Mutating an antibody Fv against a DUF5659 domain-containing protein

The surface covered by this antibody ran from the end of a helix through a short loop into an exposed strand, with charged and polar side chains around it. It belonged to a DUF5659 domain-containing protein from candidate phyla bacteria. Nothing here was measured: every structure and every effect on binding is a prediction.

Target sequence: MQAENSDYDNGYFTSSELSLCAALITLGFPLYSLDKTNPQKAVFVFKYTPDLDKTIEEFWSKQLRIEPISFFEAQRFVKSRIYGG

Starting Fv: VH: QVQLVQSGAEVKKPGSSVKVSCKASGGDFSFDVISWVRQAPGQGLEWMGGILALSNRTNYAQKFQGRVTITADESTSTAYMELSSLRSEDTAVYYCARQNLIVLEDLDDNYSGLDIWGQGTTVTVSS VL: QSALTQPASVSASPGQSITISCTGTSSDLRYSNNISWYQQHPGKAPKLLIFDVSKRASGVSHRFSGSKSGNTASLTISGLQAEDEADYYCASLVAAITYVFGTGTKVTVL

Here is the predicted structure of the unmutated complex.
Amino acid sequence: MQAENSDYDNGYFTSSELSLCAALITLGFPLYSLDKTNPQKAVFVFKYTPDLDKTIEEFWSKQLRIEPISFFEAQRFVKSRIYGG
Amino acid sequence: QVQLVQSGAEVKKPGSSVKVSCKASGGDFSFDVISWVRQAPGQGLEWMGGILALSNRTNYAQKFQGRVTITADESTSTAYMELSSLRSEDTAVYYCARQNLIVLEDLDDNYSGLDIWGQGTTVTVSS
Amino acid sequence: QSALTQPASVSASPGQSITISCTGTSSDLRYSNNISWYQQHPGKAPKLLIFDVSKRASGVSHRFSGSKSGNTASLTISGLQAEDEADYYCASLVAAITYVFGTGTKVTVL
Repeated sequence: MQAENSDYDNGYFTSSELSLCAALITLGFPLYSLDKTNPQKAVFVFKYTPDLDKTIEEFWSKQLRIEPISFFEAQRFVKSRIYGG
Repeated sequence: QVQLVQSGAEVKKPGSSVKVSCKASGGDFSFDVISWVRQAPGQGLEWMGGILALSNRTNYAQKFQGRVTITADESTSTAYMELSSLRSEDTAVYYCARQNLIVLEDLDDNYSGLDIWGQGTTVTVSS
Repeated sequence: QSALTQPASVSASPGQSITISCTGTSSDLRYSNNISWYQQHPGKAPKLLIFDVSKRASGVSHRFSGSKSGNTASLTISGLQAEDEADYYCASLVAAITYVFGTGTKVTVL
């Protein structure tokens, strides 16, 4: 499990791993907040749902399957919110 | 402001199918999850399924698995719900509603939950 | 897949307070902040009142408040008014994209 930049707290999941966060957005996990005080380590907060743990496990074990154009669109969106605004 | 406008009322025979549309205006359709929720006369709200337009990922309530198909068209900002093998108990008002996938700090009315609802589409199934 | 359990009806006189419960049966609400409440007047689409357990949507009166304890979420309407007569539903996001609604509560203002 590659979750050192990630944390669970009171019904939320927090991560600074951009590719994981884009994957979660692509799969429909709701993003609750984004702390971009430090753009080089933006902090994403997702609303916890029980299926989140399995999805994160699949991501790090290279078992997650995502349509690539959708994933790139999510990454572009994420980067635009960190740096563009 | 975000609005969801649904197609008009339908009268259908048992065994047929119905396809209801839900057109979004305003907002960022790609990052909204569109849910379909129905309400039979005198009954409560029943979630049928939803779709994220960005990825076309769908989930369906078990009760409707195999009979419902939900799709989205990003180019027209429109979601669709098709219910097949209609029965009289499918007579209901069908709503679309959106969940804001991205709840970010610069929008006052950007909430977790189904914050924008369509006006509803009445589907009547009768012989 | 089971609906969240709500009382079928609640009634009170104007000015009184009421509380509507919403209890998980097949979904465990204890560890979730993904709970929302909706108001529906006859013939109208539902309207979001409360999200994230206790946060009011914009324009919603401070007479509406939400809370959660264990596996039960609650909506409280204080200072009950005639226009509060409506149906009320809780809902929970139980997985990505996936909602479960409560059975609904009819509020009658006497």

H: and L: mark heavy- and light-chain residues, and residues without a prefix are the target's. Numbering is sequential along each chain. Each mutant was built on, and compared with, the current lead, initially the starting Fv.

Mutant 1 combined H:L52P and L:L93F. H:Leu52 in CDR-H2 had rested against Thr26, and L:Leu93 in CDR-L3 against Pro30 and Thr49. Once both were in the sequence, predicted affinity was lower. The phenylalanine kept both partners, but the proline only grazed Thr26, and H:Arg57 lost its hydrogen bond to the Leu27 backbone. Proline may have distorted CDR-H2, though either mutation could have been responsible.

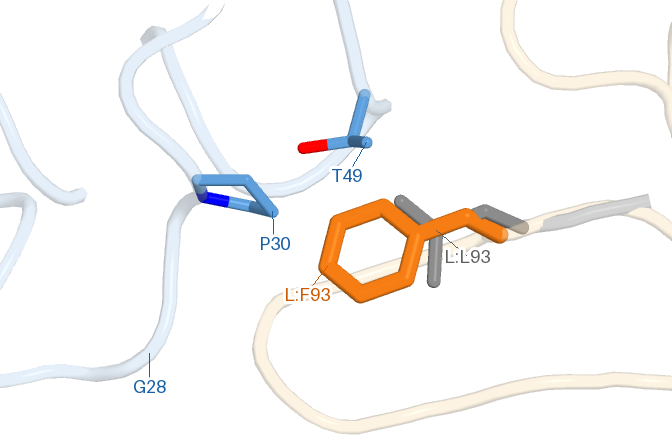
L:L93F beside Gly28, Pro30 and Thr49, with the old side chain gray, the new one orange and target residues blue. Here and below, any dashes link polar atoms that lie close in one sampled model; some don't hold up in repeat predictions, and the text doesn't count them.

Mutant 2 carried H:F31Y, H:L54S and L:A96V. H:Phe31 had touched Ile25 and Phe77, H:Leu54 Ser70 and Glu73, and L:Ala96 Phe29 and Asp51. The predicted outcome was a large loss of affinity. Tyrosine and valine preserved the old contacts, whereas serine gave up the backbone hydrogen bond to Ser70 and most of the contact with Glu73. That made H:L54S a plausible but unproven cause.

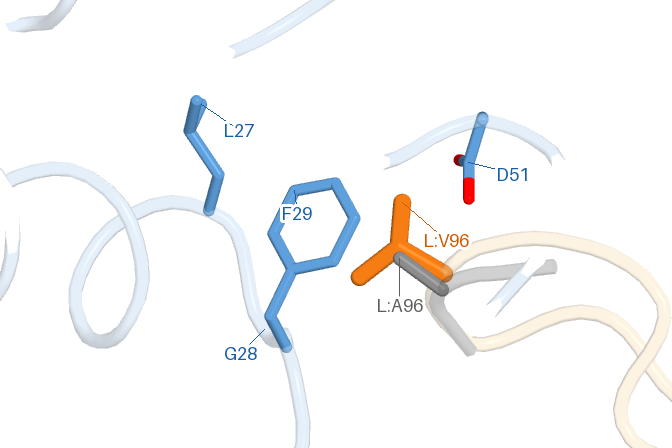
L:A96V with Leu27, Gly28, Phe29 and Asp51.

Mutant 3 was L:L93T alone, replacing the leucine that covered Pro30 and Thr49. It appeared detrimental to binding in the model. Threonine left Pro30 and hardly reached Thr49, suggesting that a short, polar side chain could not span the two.

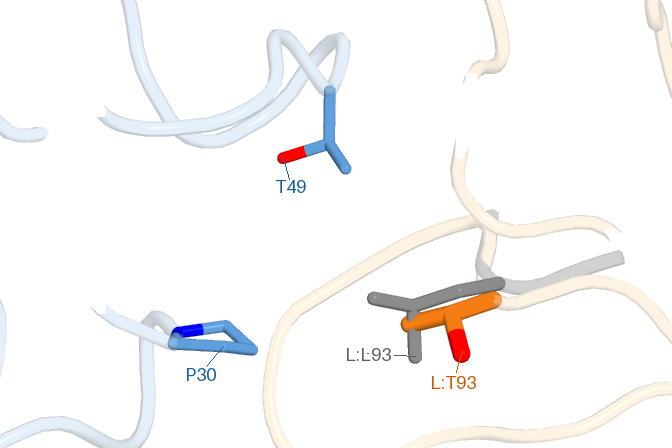
L:L93T with Pro30 and Thr49.

Mutant 4 paired L:A95W with L:I97E in CDR-L3, where the alanine had met Asp51 and the isoleucine Gly28. Applied to this binder, the pair was predicted to be strongly detrimental. No reliable binding arrangement emerged, so new contacts could not be assigned. Excess bulk or an extra acid near Asp51 were only guesses at the cause.

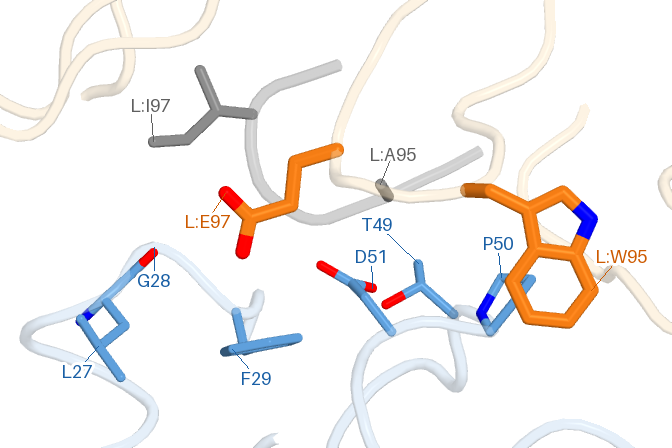
L:A95W and L:I97E laid onto the earlier design's pose, near Gly28, Phe29 and Asp51.

Mutant 5 was H:L101F in CDR-H3. The leucine had nestled among Ile25, Gly28, Phe29 and Pro30, with its backbone hydrogen-bonded to that of Leu31. This mutant was predicted to bind more weakly than the current lead. The ring reached the same residues, but both H:Phe101 and H:Val103 lacked the backbone bonds to Leu31. The larger side chain probably pushed the loop off the strand.

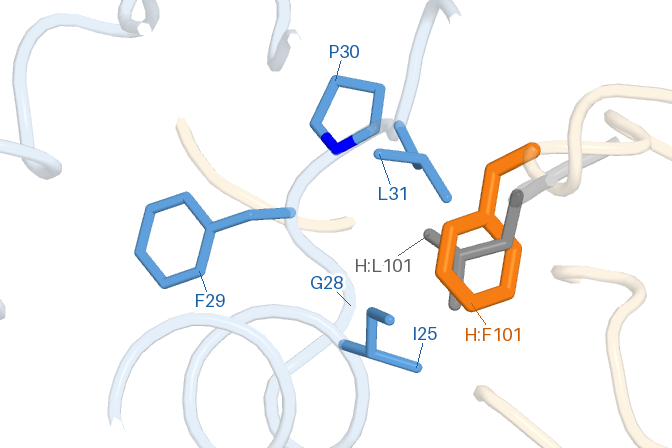
H:L101F among Ile25, Gly28, Phe29, Pro30 and Leu31.

Mutant 6 combined H:D32Y and L:Y31H. H:Asp32 had no consistent partner, and L:Tyr31 only brushed Gly11 and Tyr48. Together they improved the predicted affinity, and this became the current lead. Neither new residue gained a contact, while L:Asn33 picked up Tyr12 and L:Ile97 lost Gly28. The contacts did not explain the gain.

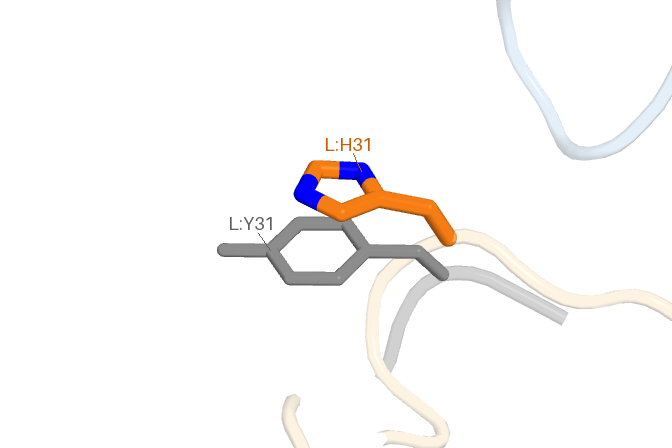
L:Y31H, with no target residue close enough to be drawn.

Mutant 7 brought H:Q99E, H:V103I and H:Y111E into CDR-H3. H:Gln99 had skimmed Pro30, H:Val103 had paired with the Leu31 backbone, and H:Tyr111 had no lasting contact. With these in place, computed affinity was higher, and all three were carried forward. Isoleucine kept the backbone pairing, as suited another β-branched, strand-favoring residue. Neither glutamate found a new partner, so the source of the gain remained unclear.

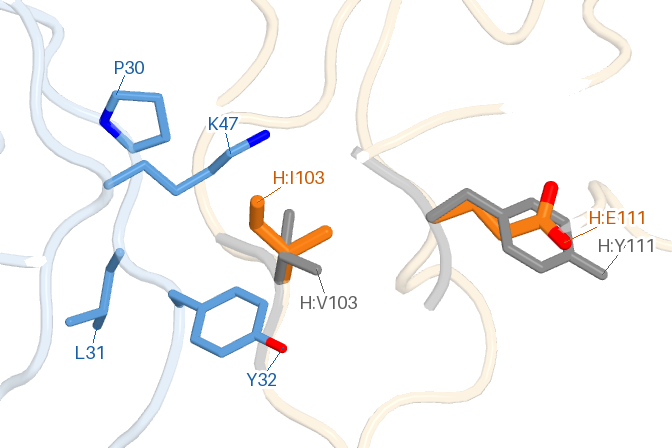
H:V103I and H:Y111E, with Pro30, Leu31, Tyr32 and Lys47.

Mutant 8 was L:L93I, exchanging the leucine over Pro30 and Thr49 for its isomer. The prediction was a large drop in affinity. Isoleucine held only Thr49. In CDR-H3, H:Leu104 lost Leu31 and Ser33, and H:Asp106 lost a salt bridge to Arg81. Shape evidently mattered here beyond hydrophobicity, perhaps because this side chain helped position the heavy-chain loop.

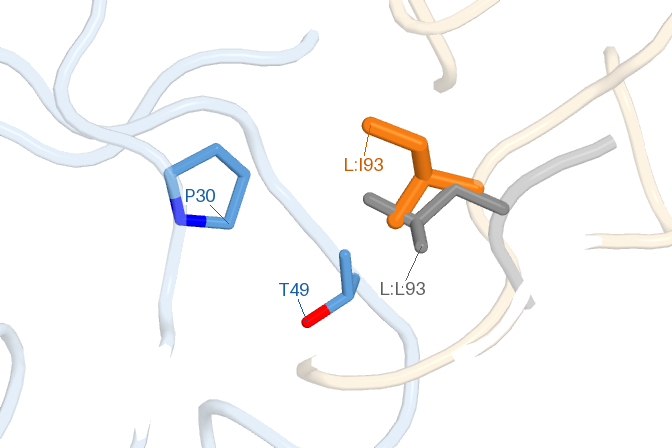
L:L93I with Pro30 and Thr49.

Mutant 9 was H:L52W, at the position that had leaned on Thr26 in the starting Fv. It appeared highly detrimental to predicted binding. Tryptophan reached Ile25, Gly28, Phe29 and Pro30, but the pose shifted, and the hydrogen bonds from H:Leu54 to Ser70 and H:Ser55 to Thr26 disappeared. The indole probably made room for itself at its neighbors' expense.

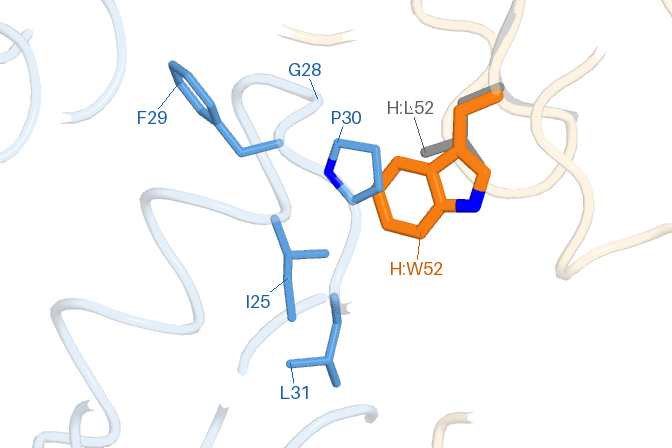
H:L52W near Ile25, Gly28, Phe29 and Pro30, with the old binder laid onto the new pose.

Mutant 10 was H:S30K, at a CDR-H1 serine with no regular target contact. In this binder it was predicted to be beneficial, and it joined the current lead. The lysine just reached Glu73, while H:Leu54 gained Ile25 and H:Ile103 gained Tyr32 and Lys47. Attraction to the nearby acid may have helped seat the antibody, although no steady salt bridge formed.

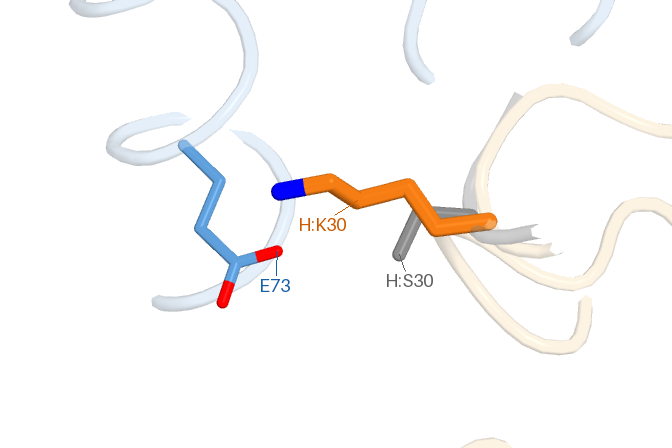
H:S30K beside Glu73.

Mutant 11 combined H:L54G, H:D106Y and L:N34F. H:Leu54 had contacted Ile25 and Ser70, H:Asp106 had paired with Arg81, and L:Asn34 had hydrogen-bonded to Lys47 and the Tyr48 backbone. It was modelled to bind far more weakly than the current lead. All those polar bonds vanished, although the phenylalanine lay against Tyr12, Lys47 and Tyr48. Nonpolar contact apparently could not make up for the combined losses.

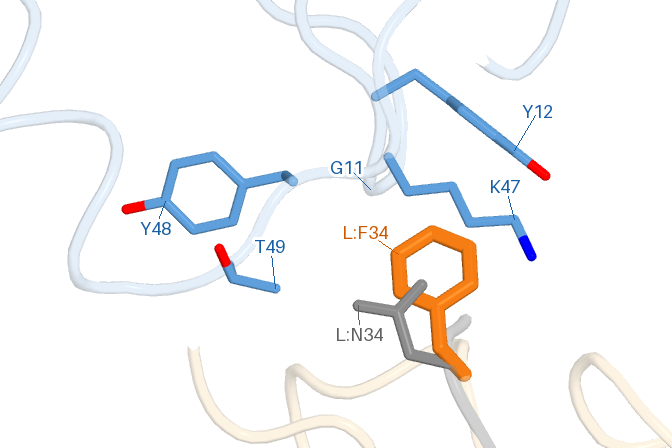
L:N34F with Tyr12, Lys47 and Tyr48.

Mutant 12 carried H:F31I, H:L52M and H:L101I. H:Phe31 had touched Phe77, H:Leu52 had lightly skirted Ile25 through Gly28, and H:Leu101 had filled its hydrophobic site. The trio severely compromised predicted affinity. H:Ile31 kept Phe77 and H:Met52 met Gly28, but H:Ile101 lost Phe29, and H:Ile103 left Tyr32 and Lys47. Several small shape mismatches may have added up, outweighing a new H:Lys30 salt bridge to Glu73.

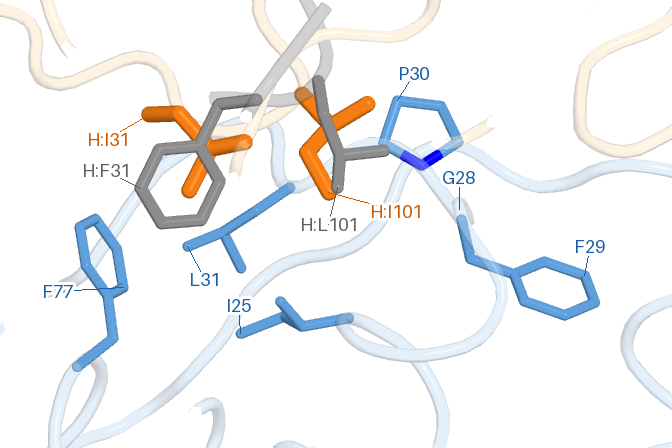
H:L101I and H:F31I with Ile25, Phe29, Pro30 and Phe77.

Mutant 13 was L:K55H in CDR-L2, where the lysine had hydrogen-bonded to Tyr32. After the swap, expected affinity was essentially unchanged, and the current lead stayed. Histidine made no persistent contact, and L:Asn34 lost its bond to Lys47. The Tyr32 bond was presumably worth little, as is common when water competes for the same groups.

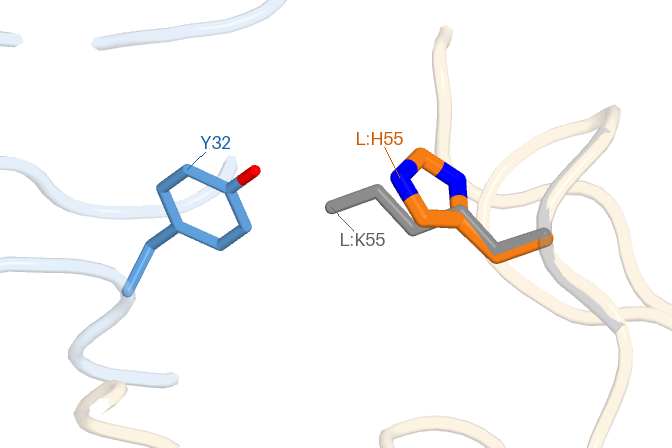
L:K55H near Tyr32.

Mutant 14 introduced H:L101R, L:N34D and L:A96D. The leucine had occupied the Ile25 and Phe29 site, the asparagine had bonded to Lys47 and Tyr48, and the alanine had touched Gly28, Phe29 and Asp51. The predicted result was a steep loss of affinity. Arginine bonded to the Gly28 backbone but abandoned Ile25 and Phe29. L:Asp34 formed a salt bridge with Lys47 but lost Tyr48, and L:Asp96 sat close to Asp51. Lost hydrophobic contact and charge repulsion were both likely costs.

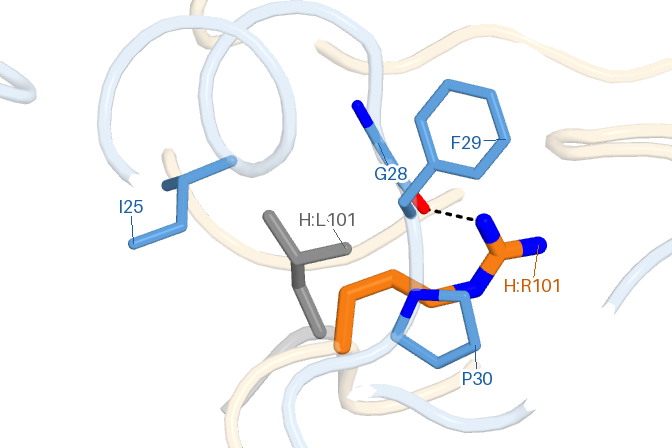
H:L101R with Ile25, Gly28, Phe29 and Pro30.

Mutant 15 combined L:N33D, L:D52S and L:V94L. L:Asn33 had engaged the Asn10 backbone and Tyr12, L:Asp52 had formed a salt bridge with Lys47, and L:Val94 had grazed Thr49 through Asp51. The set appeared detrimental to computed binding. L:Asp33 took over the salt bridge and bonded to Tyr12, L:Ser52 hydrogen-bonded to Lys47, and L:Leu94 remained peripheral. The Asn10 bond and the one from L:Asn34 to Lys47 were lost, so the original polar network may have fitted better.

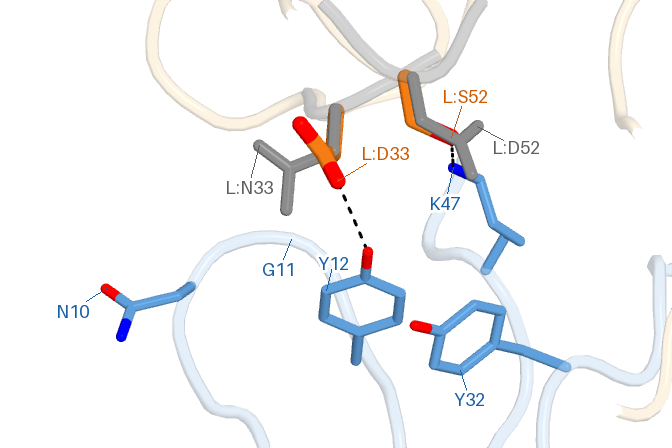
L:N33D and L:D52S with Asn10, Tyr12 and Lys47.

Mutant 16 paired H:L101Y with L:L93I, replacing the two leucines that shared Pro30. Applied together, they were predicted to harm binding. Tyrosine added a bond to the Phe29 backbone but, like phenylalanine earlier, lost the pairing with Leu31. Isoleucine kept only Pro30. Since L:L93I had already fared poorly alone, the tyrosine's share was uncertain.

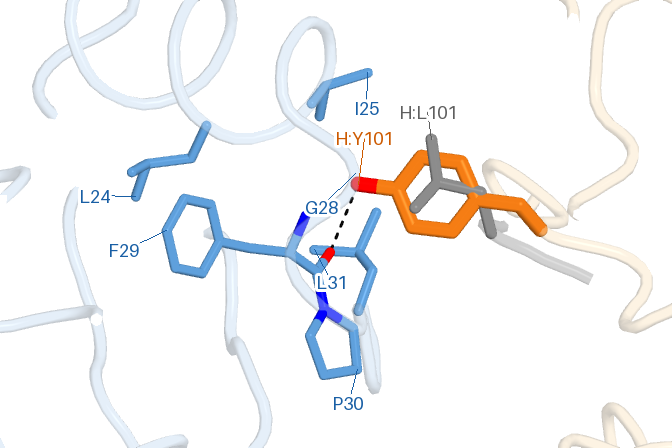
H:L101Y among Ile25, Phe29, Pro30 and Leu31.

Mutant 17 carried H:L54I and L:N34R. The leucine had contacted Ile25 and Ser70, and the asparagine Lys47 and Tyr48. This version was computed to bind much more weakly than the current lead. Isoleucine kept Ser70 but traded Ile25 for Glu73. Arginine bonded to the Gly11 and Tyr48 backbones but no longer to Lys47, and L:Leu93 lost Pro30. A bulky cation beside Lys47 was a plausible liability, though not tested alone.

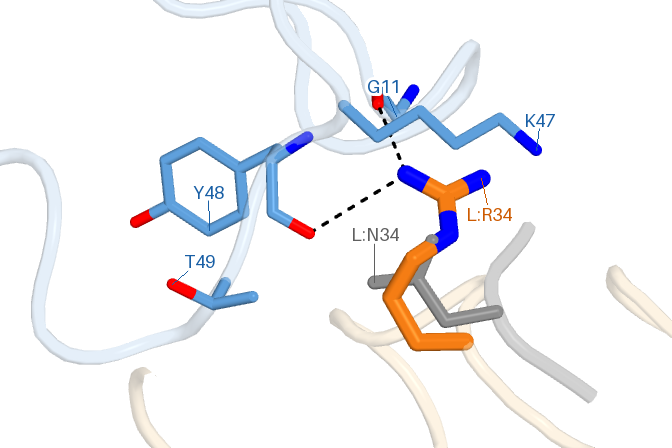
L:N34R with Gly11, Lys47 and Tyr48.

Mutant 18 combined H:F31S, H:L101E and H:I103F. The old residues had covered Phe77, the Ile25 and Phe29 site, and Leu31, Tyr32 and Lys47, respectively. Introducing them sharply reduced predicted affinity. The pose moved, serine and glutamate found no stable partners, and phenylalanine merely brushed Leu31. Losing hydrophobic anchors and backbone pairing together probably unseated the antibody.

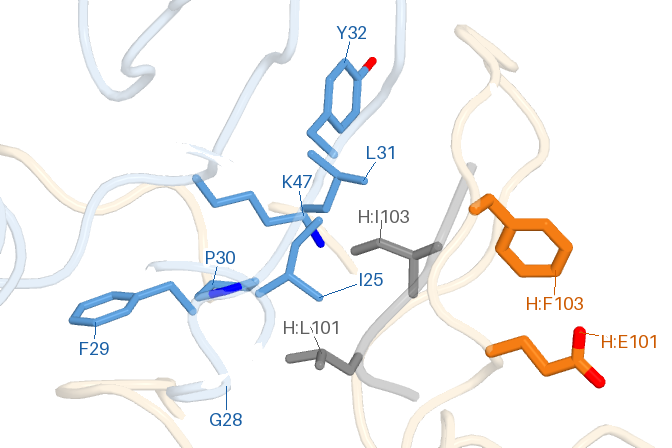
H:I103F and H:L101E with Ile25, Phe29, Leu31 and Tyr32.

The best design was mutant 10, carrying H:S30K, H:D32Y, H:Q99E, H:V103I, H:Y111E and L:Y31H. It had a confidently modelled interface and was predicted to bind far better than the starting Fv.

Final Fv: VH: QVQLVQSGAEVKKPGSSVKVSCKASGGDFKFYVISWVRQAPGQGLEWMGGILALSNRTNYAQKFQGRVTITADESTSTAYMELSSLRSEDTAVYYCARENLIILEDLDDNESGLDIWGQGTTVTVSS VL: QSALTQPASVSASPGQSITISCTGTSSDLRHSNNISWYQQHPGKAPKLLIFDVSKRASGVSHRFSGSKSGNTASLTISGLQAEDEADYYCASLVAAITYVFGTGTKVTVL

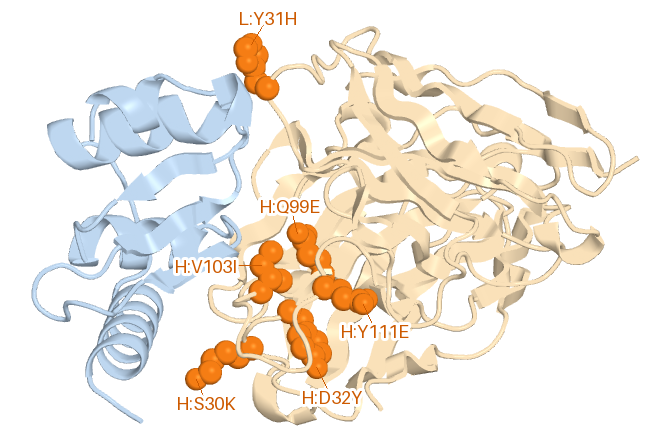
The final complex, with the target pale blue, the binder pale orange and side chains that differ from the start as orange spheres.

The predictions favored a closely fitted aliphatic center: H:Leu101 among Ile25, Gly28, Phe29 and Pro30, L:Leu93 across Pro30 and Thr49, and the backbones of H:Leu101 and H:Ile103 paired with Leu31. Around it, the preferred designs kept H:Phe31 against Phe77, leucines at H:52 and H:54, small residues at L:95 and L:96, and L:Asn34 and L:Asp52 holding Lys47, although most of these were only varied in combination.

Gains came mostly at the rim, with a lysine near Glu73 the only one isolated, and L:Lys55 looked replaceable. The changes to avoid, by these predictions, were aromatics at H:52 or H:101 and even conservative swaps at L:93, and more tentatively a charge at H:101, an acid beside Asp51 or a base beside Lys47.